# Redesigning an antibody Fv against an HPt domain

The target was an HPt domain-containing protein from a Saprospiraceae bacterium.

Target sequence (residues unprefixed): MEILIDLKLIREIVFRDDQLLKEMLDEWIQDSDLKMNAILEMVKANHTERLFNKIHELKTNFSMIHCPQGIQSCEQIIGFIERQDALDTLELNQLKLILSNVKKQLLNQIEHIK

Starting Fv (heavy chain H: and light chain L:, each numbered sequentially): VH: EVQLQESGPSLVKPSQTLSLTCSVTGDSRTPDYWSWIRKFPGNKLEYMGYIDSEGDTDYHPSLKSRISITRDTSKNQYYLQLNSVTTEDTATYYCASYKSDVWGAGTTVTVSS VL: DIVLTQSPATLSVTPGDSVSLSCRASQSVDFELHWYQQKSHESPRLLIKYTSRSPSGIPSRFSGSGSGTDFTLSINSVETEDFGMYFCQQNFFVPYTFGGGTKLEIK

Computed backbone of the complex, before any changes:
Amino acid sequence: MEILIDLKLIREIVFRDDQLLKEMLDEWIQDSDLKMNAILEMVKANHTERLFNKIHELKTNFSMIHCPQGIQSCEQIIGFIERQDALDTLELNQLKLILSNVKKQLLNQIEHIK
Amino acid sequence: EVQLQESGPSLVKPSQTLSLTCSVTGDSRTPDYWSWIRKFPGNKLEYMGYIDSEGDTDYHPSLKSRISITRDTSKNQYYLQLNSVTTEDTATYYCASYKSDVWGAGTTVTVSS
Amino acid sequence: DIVLTQSPATLSVTPGDSVSLSCRASQSVDFELHWYQQKSHESPRLLIKYTSRSPSGIPSRFSGSGSGTDFTLSINSVETEDFGMYFCQQNFFVPYTFGGGTKLEIK
Repeated sequence: MEILIDLKLIREIVFRDDQLLKEMLDEWIQDSDLKMNAILEMVKANHTERLFNKIHELKTNFSMIHCPQGIQSCEQIIGFIERQDALDTLELNQLKLILSNVKKQLLNQIEHIK
Repeated sequence: EVQLQESGPSLVKPSQTLSLTCSVTGDSRTPDYWSWIRKFPGNKLEYMGYIDSEGDTDYHPSLKSRISITRDTSKNQYYLQLNSVTTEDTATYYCASYKSDVWGAGTTVTVSS
Repeated sequence: DIVLTQSPATLSVTPGDSVSLSCRASQSVDFELHWYQQKSHESPRLLIKYTSRSPSGIPSRFSGSGSGTDFTLSINSVETEDFGMYFCQQNFFVPYTFGGGTKLEIK
């Protein structure tokens, strides 16, 4: 399965400034990692309301780069929480793997900027 | 460019609280994500935990009952408290950026009666 | 916790030699493996991030490779300034962990 990203929005936000683009992509990576870590901890601690909010924040990050697989994965987890269904480790592992793939693509983009 | 500097006592008695300050200087465009790492005698490194820009923390499970990482954003300072120390907490303590690409100079703390 | 096992513990070389340092993870850390150098009386310095990516200002003689559980730091033609400790670190799973280190020393 191919994980898709599109950086048009971010490039518009930075007015196509390559150095600002590099900084925003670095920030996206760090922020999304921290949100993923927080999600995993909130699942272990059974903090459902905080979990719901944090997943929405991560979904917004995927929206910023137009990553439909990331958005869909976040929406599936949100749905489980809203239905009060048991959250499977498979869904969390899928989200983490999607994030890892996106990070690789963004790191490649950052190296292209020079 | 960001610079980090640790400060605090070099000697702490067992059962007391170790308190360290990380002072952040320089113009930074990165998020305020800071971590504490320590190096034991014998060159073993341990990632103690971090604090993010919203004040949320994540701690090493072995330290969770006695560690606190806090911040004062108005002073650009980040703090480590480690309660109930023993001689096994003797180490050089570093503050660093979240991904450990910027490190402070380190401060050596000895726990001894 | 993810255990990172570095080998060898000590590596004695002559300047000009090319060497490889090993880091093995107890389970896959994907590509999230980083290498640090620490010389005597200095703070650690990031040498390689994300398995193989070189930060600005790092000499080209340092390179990284691997994936999943097996990672290698290579130093082509060791210089006298390269002697010191080398640590790998993973930040794929919390808690983040470091390897036990490899000491690179003059023969």

All structures and shifts in binding came from computation, not experiment.

## Aromatic side chains near Leu34 and Ser100

The first trial put arginine in place of H:Tyr33, glycine in place of H:Tyr50 and lysine in place of L:Asp30. The modelled interface deteriorated sharply. Both tyrosines had rested on Leu34, H:Tyr50 had hydrogen-bonded to Asn37, and L:Asp30 had paired with Lys104. The variant could not be placed reliably, so lost packing and charge repulsion were only plausible causes.

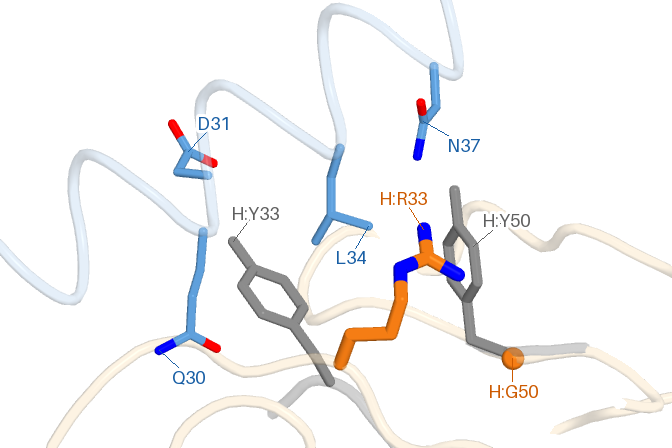
Arginine in place of H:Tyr33 and glycine in place of H:Tyr50, overlaid on the earlier pose, with old side chains gray, new ones orange, and target Gln30, Asp31, Leu34 and Asn37 blue. Dashes in these pictures mark polar contacts in a single prediction; the text counts only contacts that most of the models share.

With leucine in place of both H:Tyr33 and L:Phe31, the Fv was predicted to bind far more weakly. L:Phe31 had lain across Ser100, Lys103, Lys104 and Leu107, a surface leucine may have covered less well, but no dependable pose emerged. The starting Fv remained the working design.

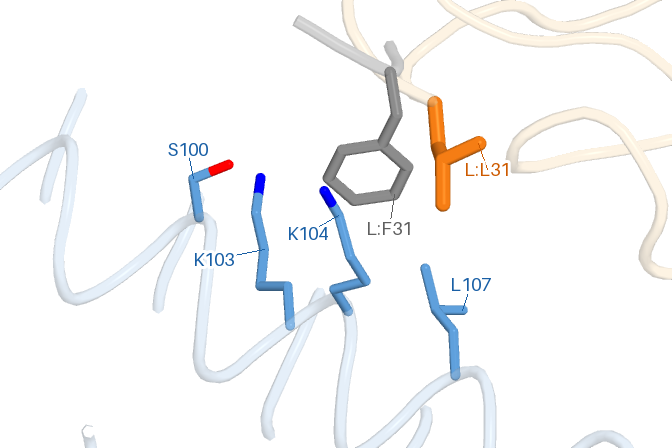
Leucine in place of L:Phe31, beside target Ser100, Lys103, Lys104 and Leu107.

Next came asparagine in place of H:Lys99, tyrosine in place of L:Phe31 and histidine in place of L:Glu32. The modelled interface improved, and this became the working design. In CDR-L1, the tyrosine added hydrogen bonds to the backbone of Ser100 and Lys104, and the histidine bonded to Lys103. H:Lys99 and L:Glu32 had each been attracted to one of Asp33 and Lys103 while sitting near the like charge of the other. Neutral residues may have suited that mixed patch, despite the loss of both salt bridges and that of L:Asp30.

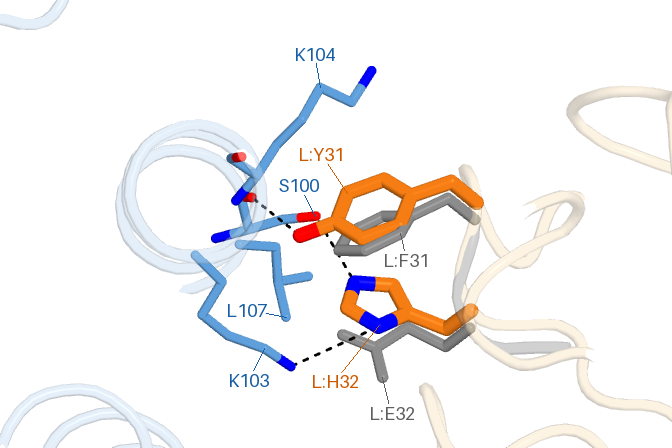
Tyrosine in place of L:Phe31 and histidine in place of L:Glu32, near target Ser100, Lys103 and Lys104.

Asparagine in place of H:Asp32, phenylalanine in place of H:Tyr98 and tryptophan in place of L:Phe92 were together predicted to be advantageous, and all were kept. The contacts hardly explained why. H:Phe98 still packed against Gln30, Asp33 and Leu34, L:Trp92 still met Lys96 and Ser100, and H:Asn32 had no lasting partner. Elsewhere, H:Asn99 settled against Gln30 while L:Phe93 eased away from Lys96.

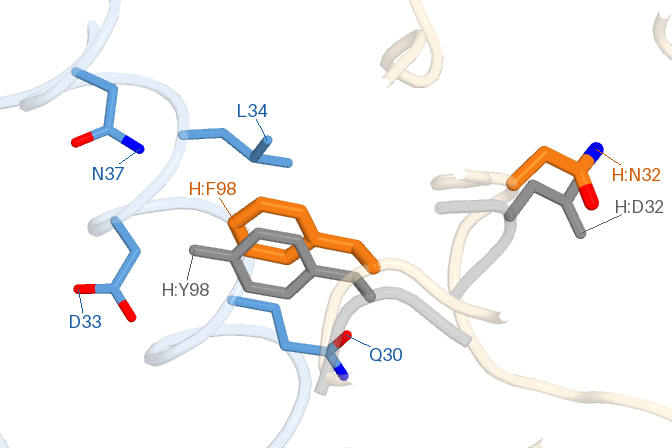
Phenylalanine in place of H:Tyr98 and asparagine in place of H:Asp32, with target Gln30, Asp33 and Leu34.

## CDR-H2 and the surroundings of Asn37

The fifth trial, arginine in place of H:Asp52 and phenylalanine in place of L:Tyr31, was predicted to weaken binding and was dropped. The arginine gained a salt bridge to Asp31, but H:Glu54 lost its own to Lys54. Lacking a hydroxyl, L:Phe31 kept the packing without the hydrogen bonds to the target backbone, which probably contributed.

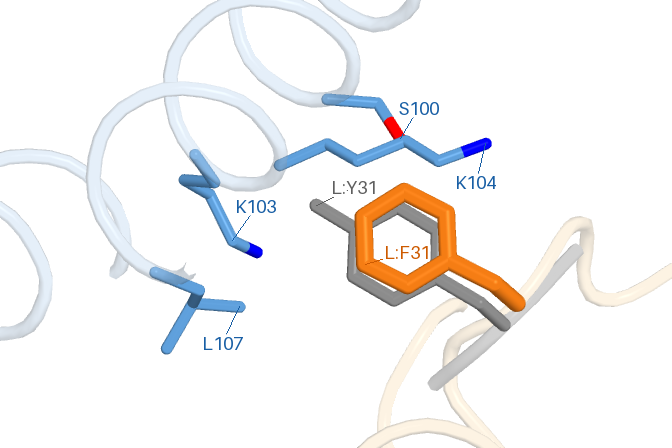
Phenylalanine in place of L:Tyr31, facing target Ser100 and Lys104.

Alanine in place of H:Asp52, tyrosine in place of L:Ser56 and phenylalanine in place of L:Tyr96 were predicted to be very damaging, and none was retained. Alanine no longer reached Leu34, phenylalanine could not hydrogen-bond to Asn37, and H:Phe98 slipped off Gln30 and Asp33. L:Tyr56 offered no steady contact in return.

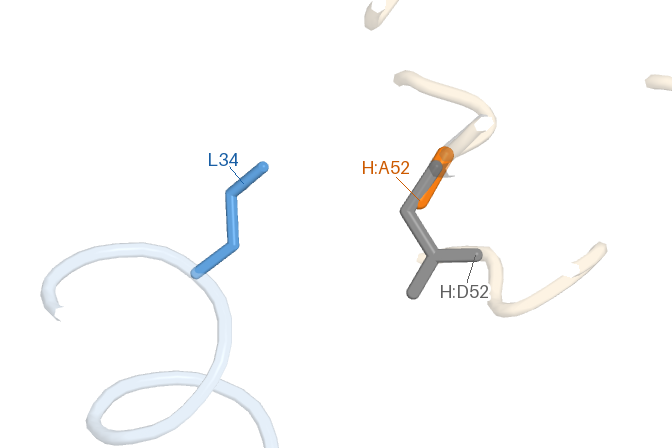
Alanine in place of H:Asp52, near target Leu34.

With histidine in place of H:Tyr33, asparagine in place of H:Tyr50 and tryptophan in place of H:Phe98, the modelled interface deteriorated greatly, so the working design stood. The histidine bonded to Glu27 and the tryptophan kept the old packing partners. However, the hydrogen bond from H:Tyr50 to Asn37 vanished, as did the salt bridge from framework residue H:Lys64 to Glu41. These losses may have outweighed the new contacts.

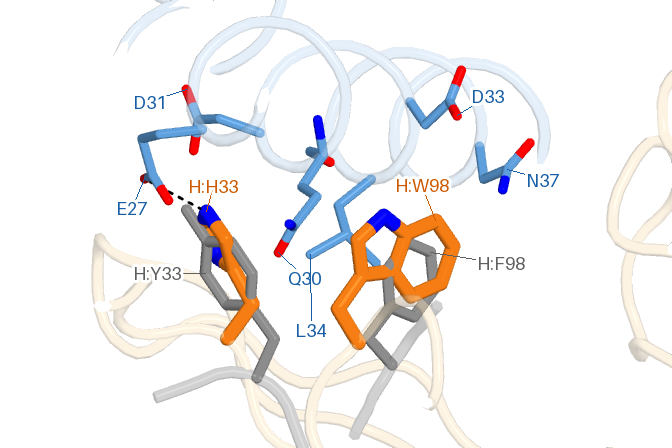
Histidine in place of H:Tyr33 and tryptophan in place of H:Phe98, among target Glu27, Gln30, Asp31, Asp33 and Leu34.

## CDR-H1 and the light-chain loops

The eighth trial put arginine in place of H:Pro31 and threonine in place of both L:His32 and L:Val94. It was predicted to bind much more weakly and was discarded. Arginine only grazed Glu27, where proline had packed, and L:Thr32 seemed too short to preserve the hydrogen bonds histidine had been making to Ser100 and Lys103. L:Thr94 gained a bond to Glu41, but H:Lys64 lost that partner and H:Tyr50 again let go of Asn37.

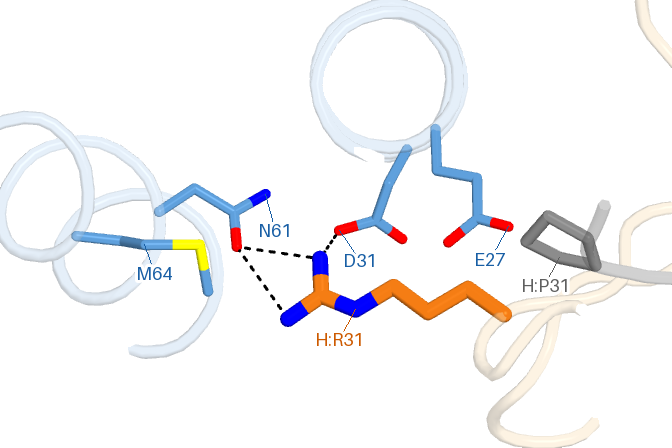
Arginine in place of H:Pro31, with target Glu27, Asp31, Asn61 and Met64.

Asparagine in place of H:Pro31 with isoleucine in place of L:Tyr50 was predicted to be severely damaging, and both were set aside. The original rings had leaned on Glu27 and Leu107 respectively. Without a trustworthy pose, the effect could not be traced to either.

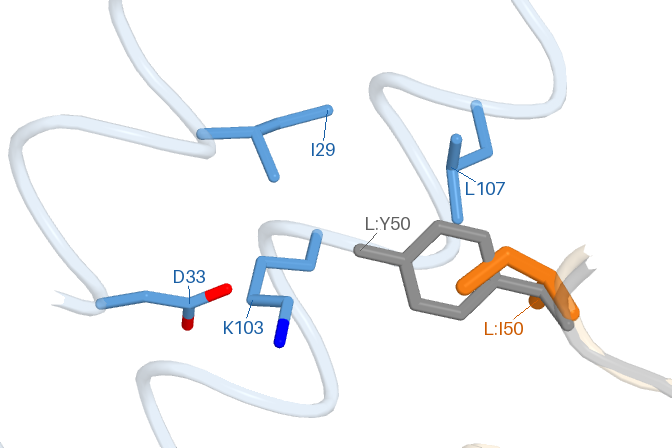
Isoleucine in place of L:Tyr50, overlaid on the earlier pose near target Ile29, Asp33, Lys103 and Leu107.

Histidine in place of H:Thr30 and arginine in place of H:Tyr33 were predicted to be tolerated, with no clear gain, leaving the working design unchanged. The histidine found no steady partner. The arginine stayed on Leu34 and formed salt bridges with Glu27 and Asp31, perhaps offset by H:Pro31 leaving Glu27 and H:Asp56 leaving Lys54. This suggested that the same arginine had not been the main problem in the first trial.

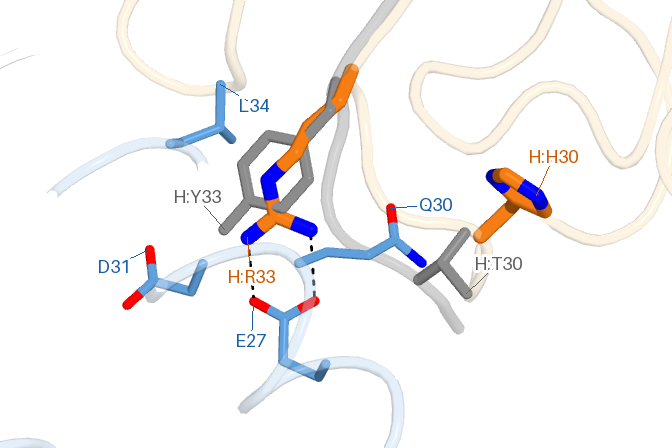
Arginine in place of H:Tyr33 and histidine in place of H:Thr30, near target Glu27, Asp31 and Leu34.

When glutamine went in place of H:Arg29, and leucine in place of both H:Thr30 and L:His32, predicted binding fell steeply and the variant was abandoned. Its placement was uncertain, but H:Arg29 had touched Glu23, and a leucine side chain could not reproduce the polar contacts of L:His32 with Ser100 and Lys103.

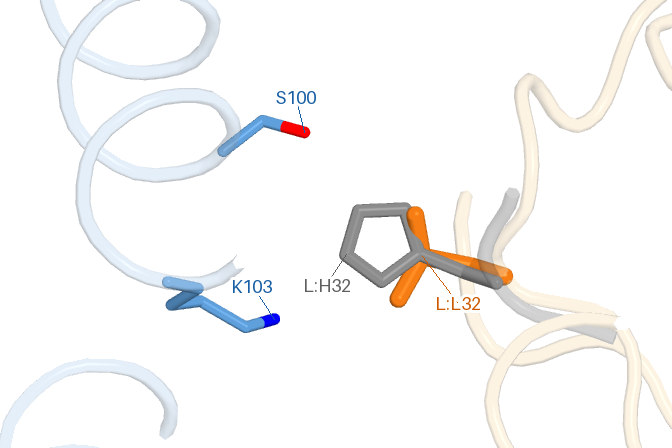
Leucine in place of L:His32, overlaid on the earlier pose beside target Ser100 and Lys103.

## The CDR3 loops and their neighbours

The twelfth trial combined glutamine in place of H:Asp56, serine in place of H:Asn99 and tryptophan in place of L:Phe93. The modelled interface deteriorated, and nothing was carried forward. Tryptophan packed against Lys96, but the neutral glutamine gave up the salt bridge to Lys54, serine fell short of Gln30, and H:Asp52 came off Leu34.

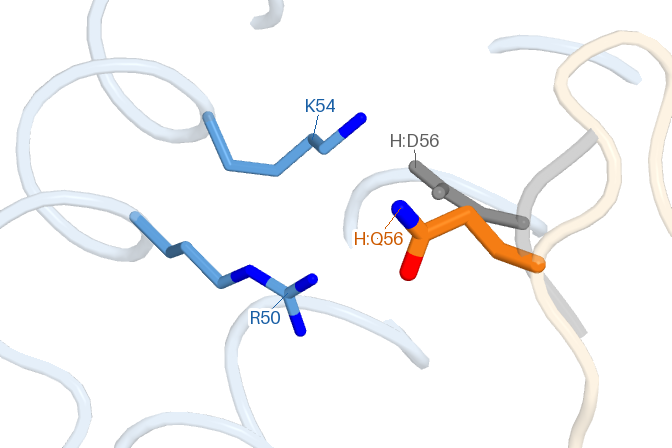
Glutamine in place of H:Asp56, near target Arg50 and Lys54.

Tryptophan in place of H:Phe98, glycine in place of L:Asp30 and threonine in place of L:Val94 were predicted to weaken binding greatly and were not adopted. No reliable complex was available to explain this. Glycine removed a side chain that had bonded to Ser100, and each of the other substitutions had already appeared in an unfavorable combination.

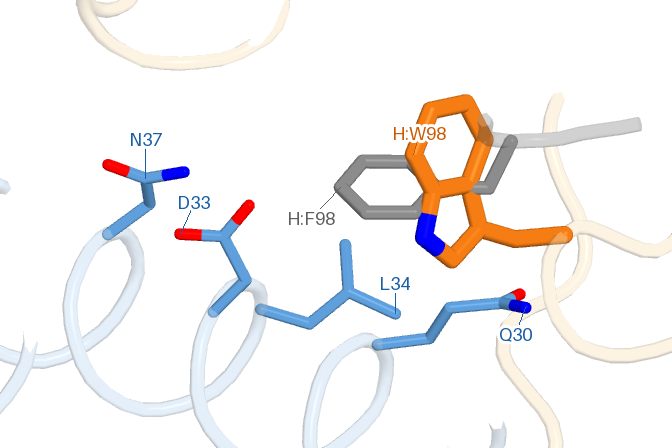
Tryptophan in place of H:Phe98, with target Gln30, Asp33, Leu34 and Asn37.

Methionine in place of H:Tyr50, histidine in place of H:Phe98 and lysine in place of L:Tyr96 were predicted to be highly damaging, so the working design was retained. Methionine still touched Leu34, but both tyrosine hydrogen bonds to Asn37 were gone. The smaller, more polar H:His98 held only Gln30, losing Asp33 and Leu34.

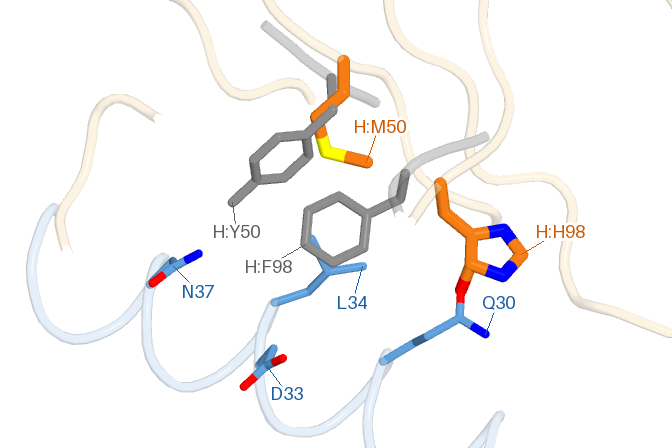
Histidine in place of H:Phe98 and methionine in place of H:Tyr50, around target Gln30, Asp33, Leu34 and Asn37.

## The edge facing Arg50 and Lys54

With alanine in place of H:Tyr33 and aspartate in place of H:Glu54, the Fv was predicted to bind more tightly and became the working design. Alanine kept Leu34 while giving up Gln30 and Asp31. Aspartate preserved the salt bridge to Lys54 and remained near the like charge of Glu57. Farther away, L:Trp92 gained packing on Leu97 and L:His32 lost it on Lys103. Smaller side chains may have let the Fv settle differently, though the contacts gave no clear explanation.

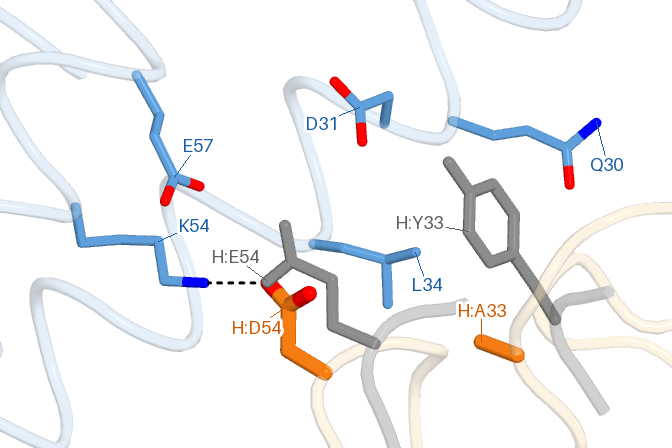
Alanine in place of H:Tyr33 and aspartate in place of H:Glu54, with target Gln30, Asp31, Leu34, Lys54 and Glu57.

Isoleucine in place of H:Asp56, leucine in place of H:Asn99 and histidine in place of L:Tyr31 made the modelled interface deteriorate markedly, and none was kept. Isoleucine traded salt bridges with Arg50 and Lys54 for packing on Ala38 and Met42, while leucine rested on Gln30. L:His31 lost the tyrosine's bonds to the target backbone and merely brushed Lys104. The new nonpolar contacts apparently did not repay these losses.

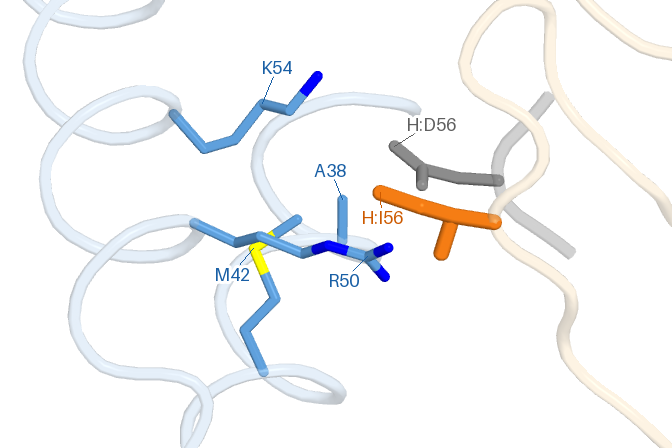
Isoleucine in place of H:Asp56, among target Ala38, Met42, Arg50 and Lys54.

## The whole interface

The best design carried H:Asn32, H:Ala33, H:Asp54, H:Phe98, H:Asn99, L:Tyr31, L:His32 and L:Trp92. It was confidently modelled and predicted to bind far more tightly than the starting Fv.

Its sequence: VH: EVQLQESGPSLVKPSQTLSLTCSVTGDSRTPNAWSWIRKFPGNKLEYMGYIDSDGDTDYHPSLKSRISITRDTSKNQYYLQLNSVTTEDTATYYCASFNSDVWGAGTTVTVSS VL: DIVLTQSPATLSVTPGDSVSLSCRASQSVDYHLHWYQQKSHESPRLLIKYTSRSPSGIPSRFSGSGSGTDFTLSINSVETEDFGMYFCQQNWFVPYTFGGGTKLEIK

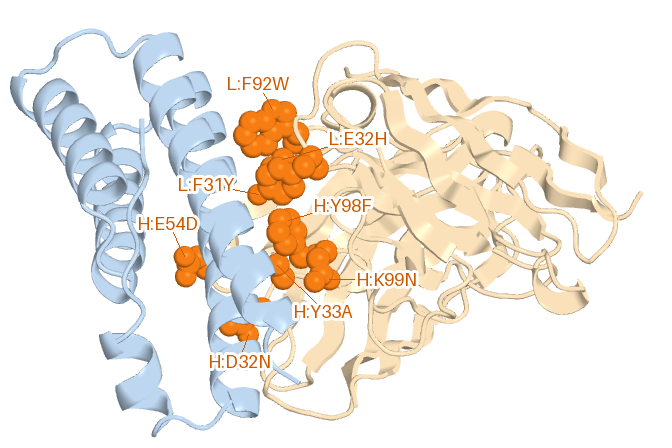
The final complex, with the target pale blue, the binder pale orange and side chains that differ from the start as orange spheres.

Because substitutions always came in groups, preferences at single positions remained inferences. Around Leu34 and Asn37, the predictions favored a phenyl ring at H:Phe98 and hydrogen-bonding tyrosines at H:Tyr50 and L:Tyr96, while a side chain as small as H:Ala33 sufficed. Along the helix from Lys96 to Glu111, they favored the polar aromatics L:Tyr31 and L:His32, flanked by packing from L:Trp92 and L:Tyr50. L:Arg53 paired with Glu111 but was never varied. Opposite Arg50 and Lys54, they favored the short acids H:Asp54 and H:Asp56.

The predictions went against combinations that removed the hydrogen bonds to Asn37, neutralized H:Asp56, replaced L:Tyr31 or L:His32, or put tryptophan or histidine in place of H:Phe98.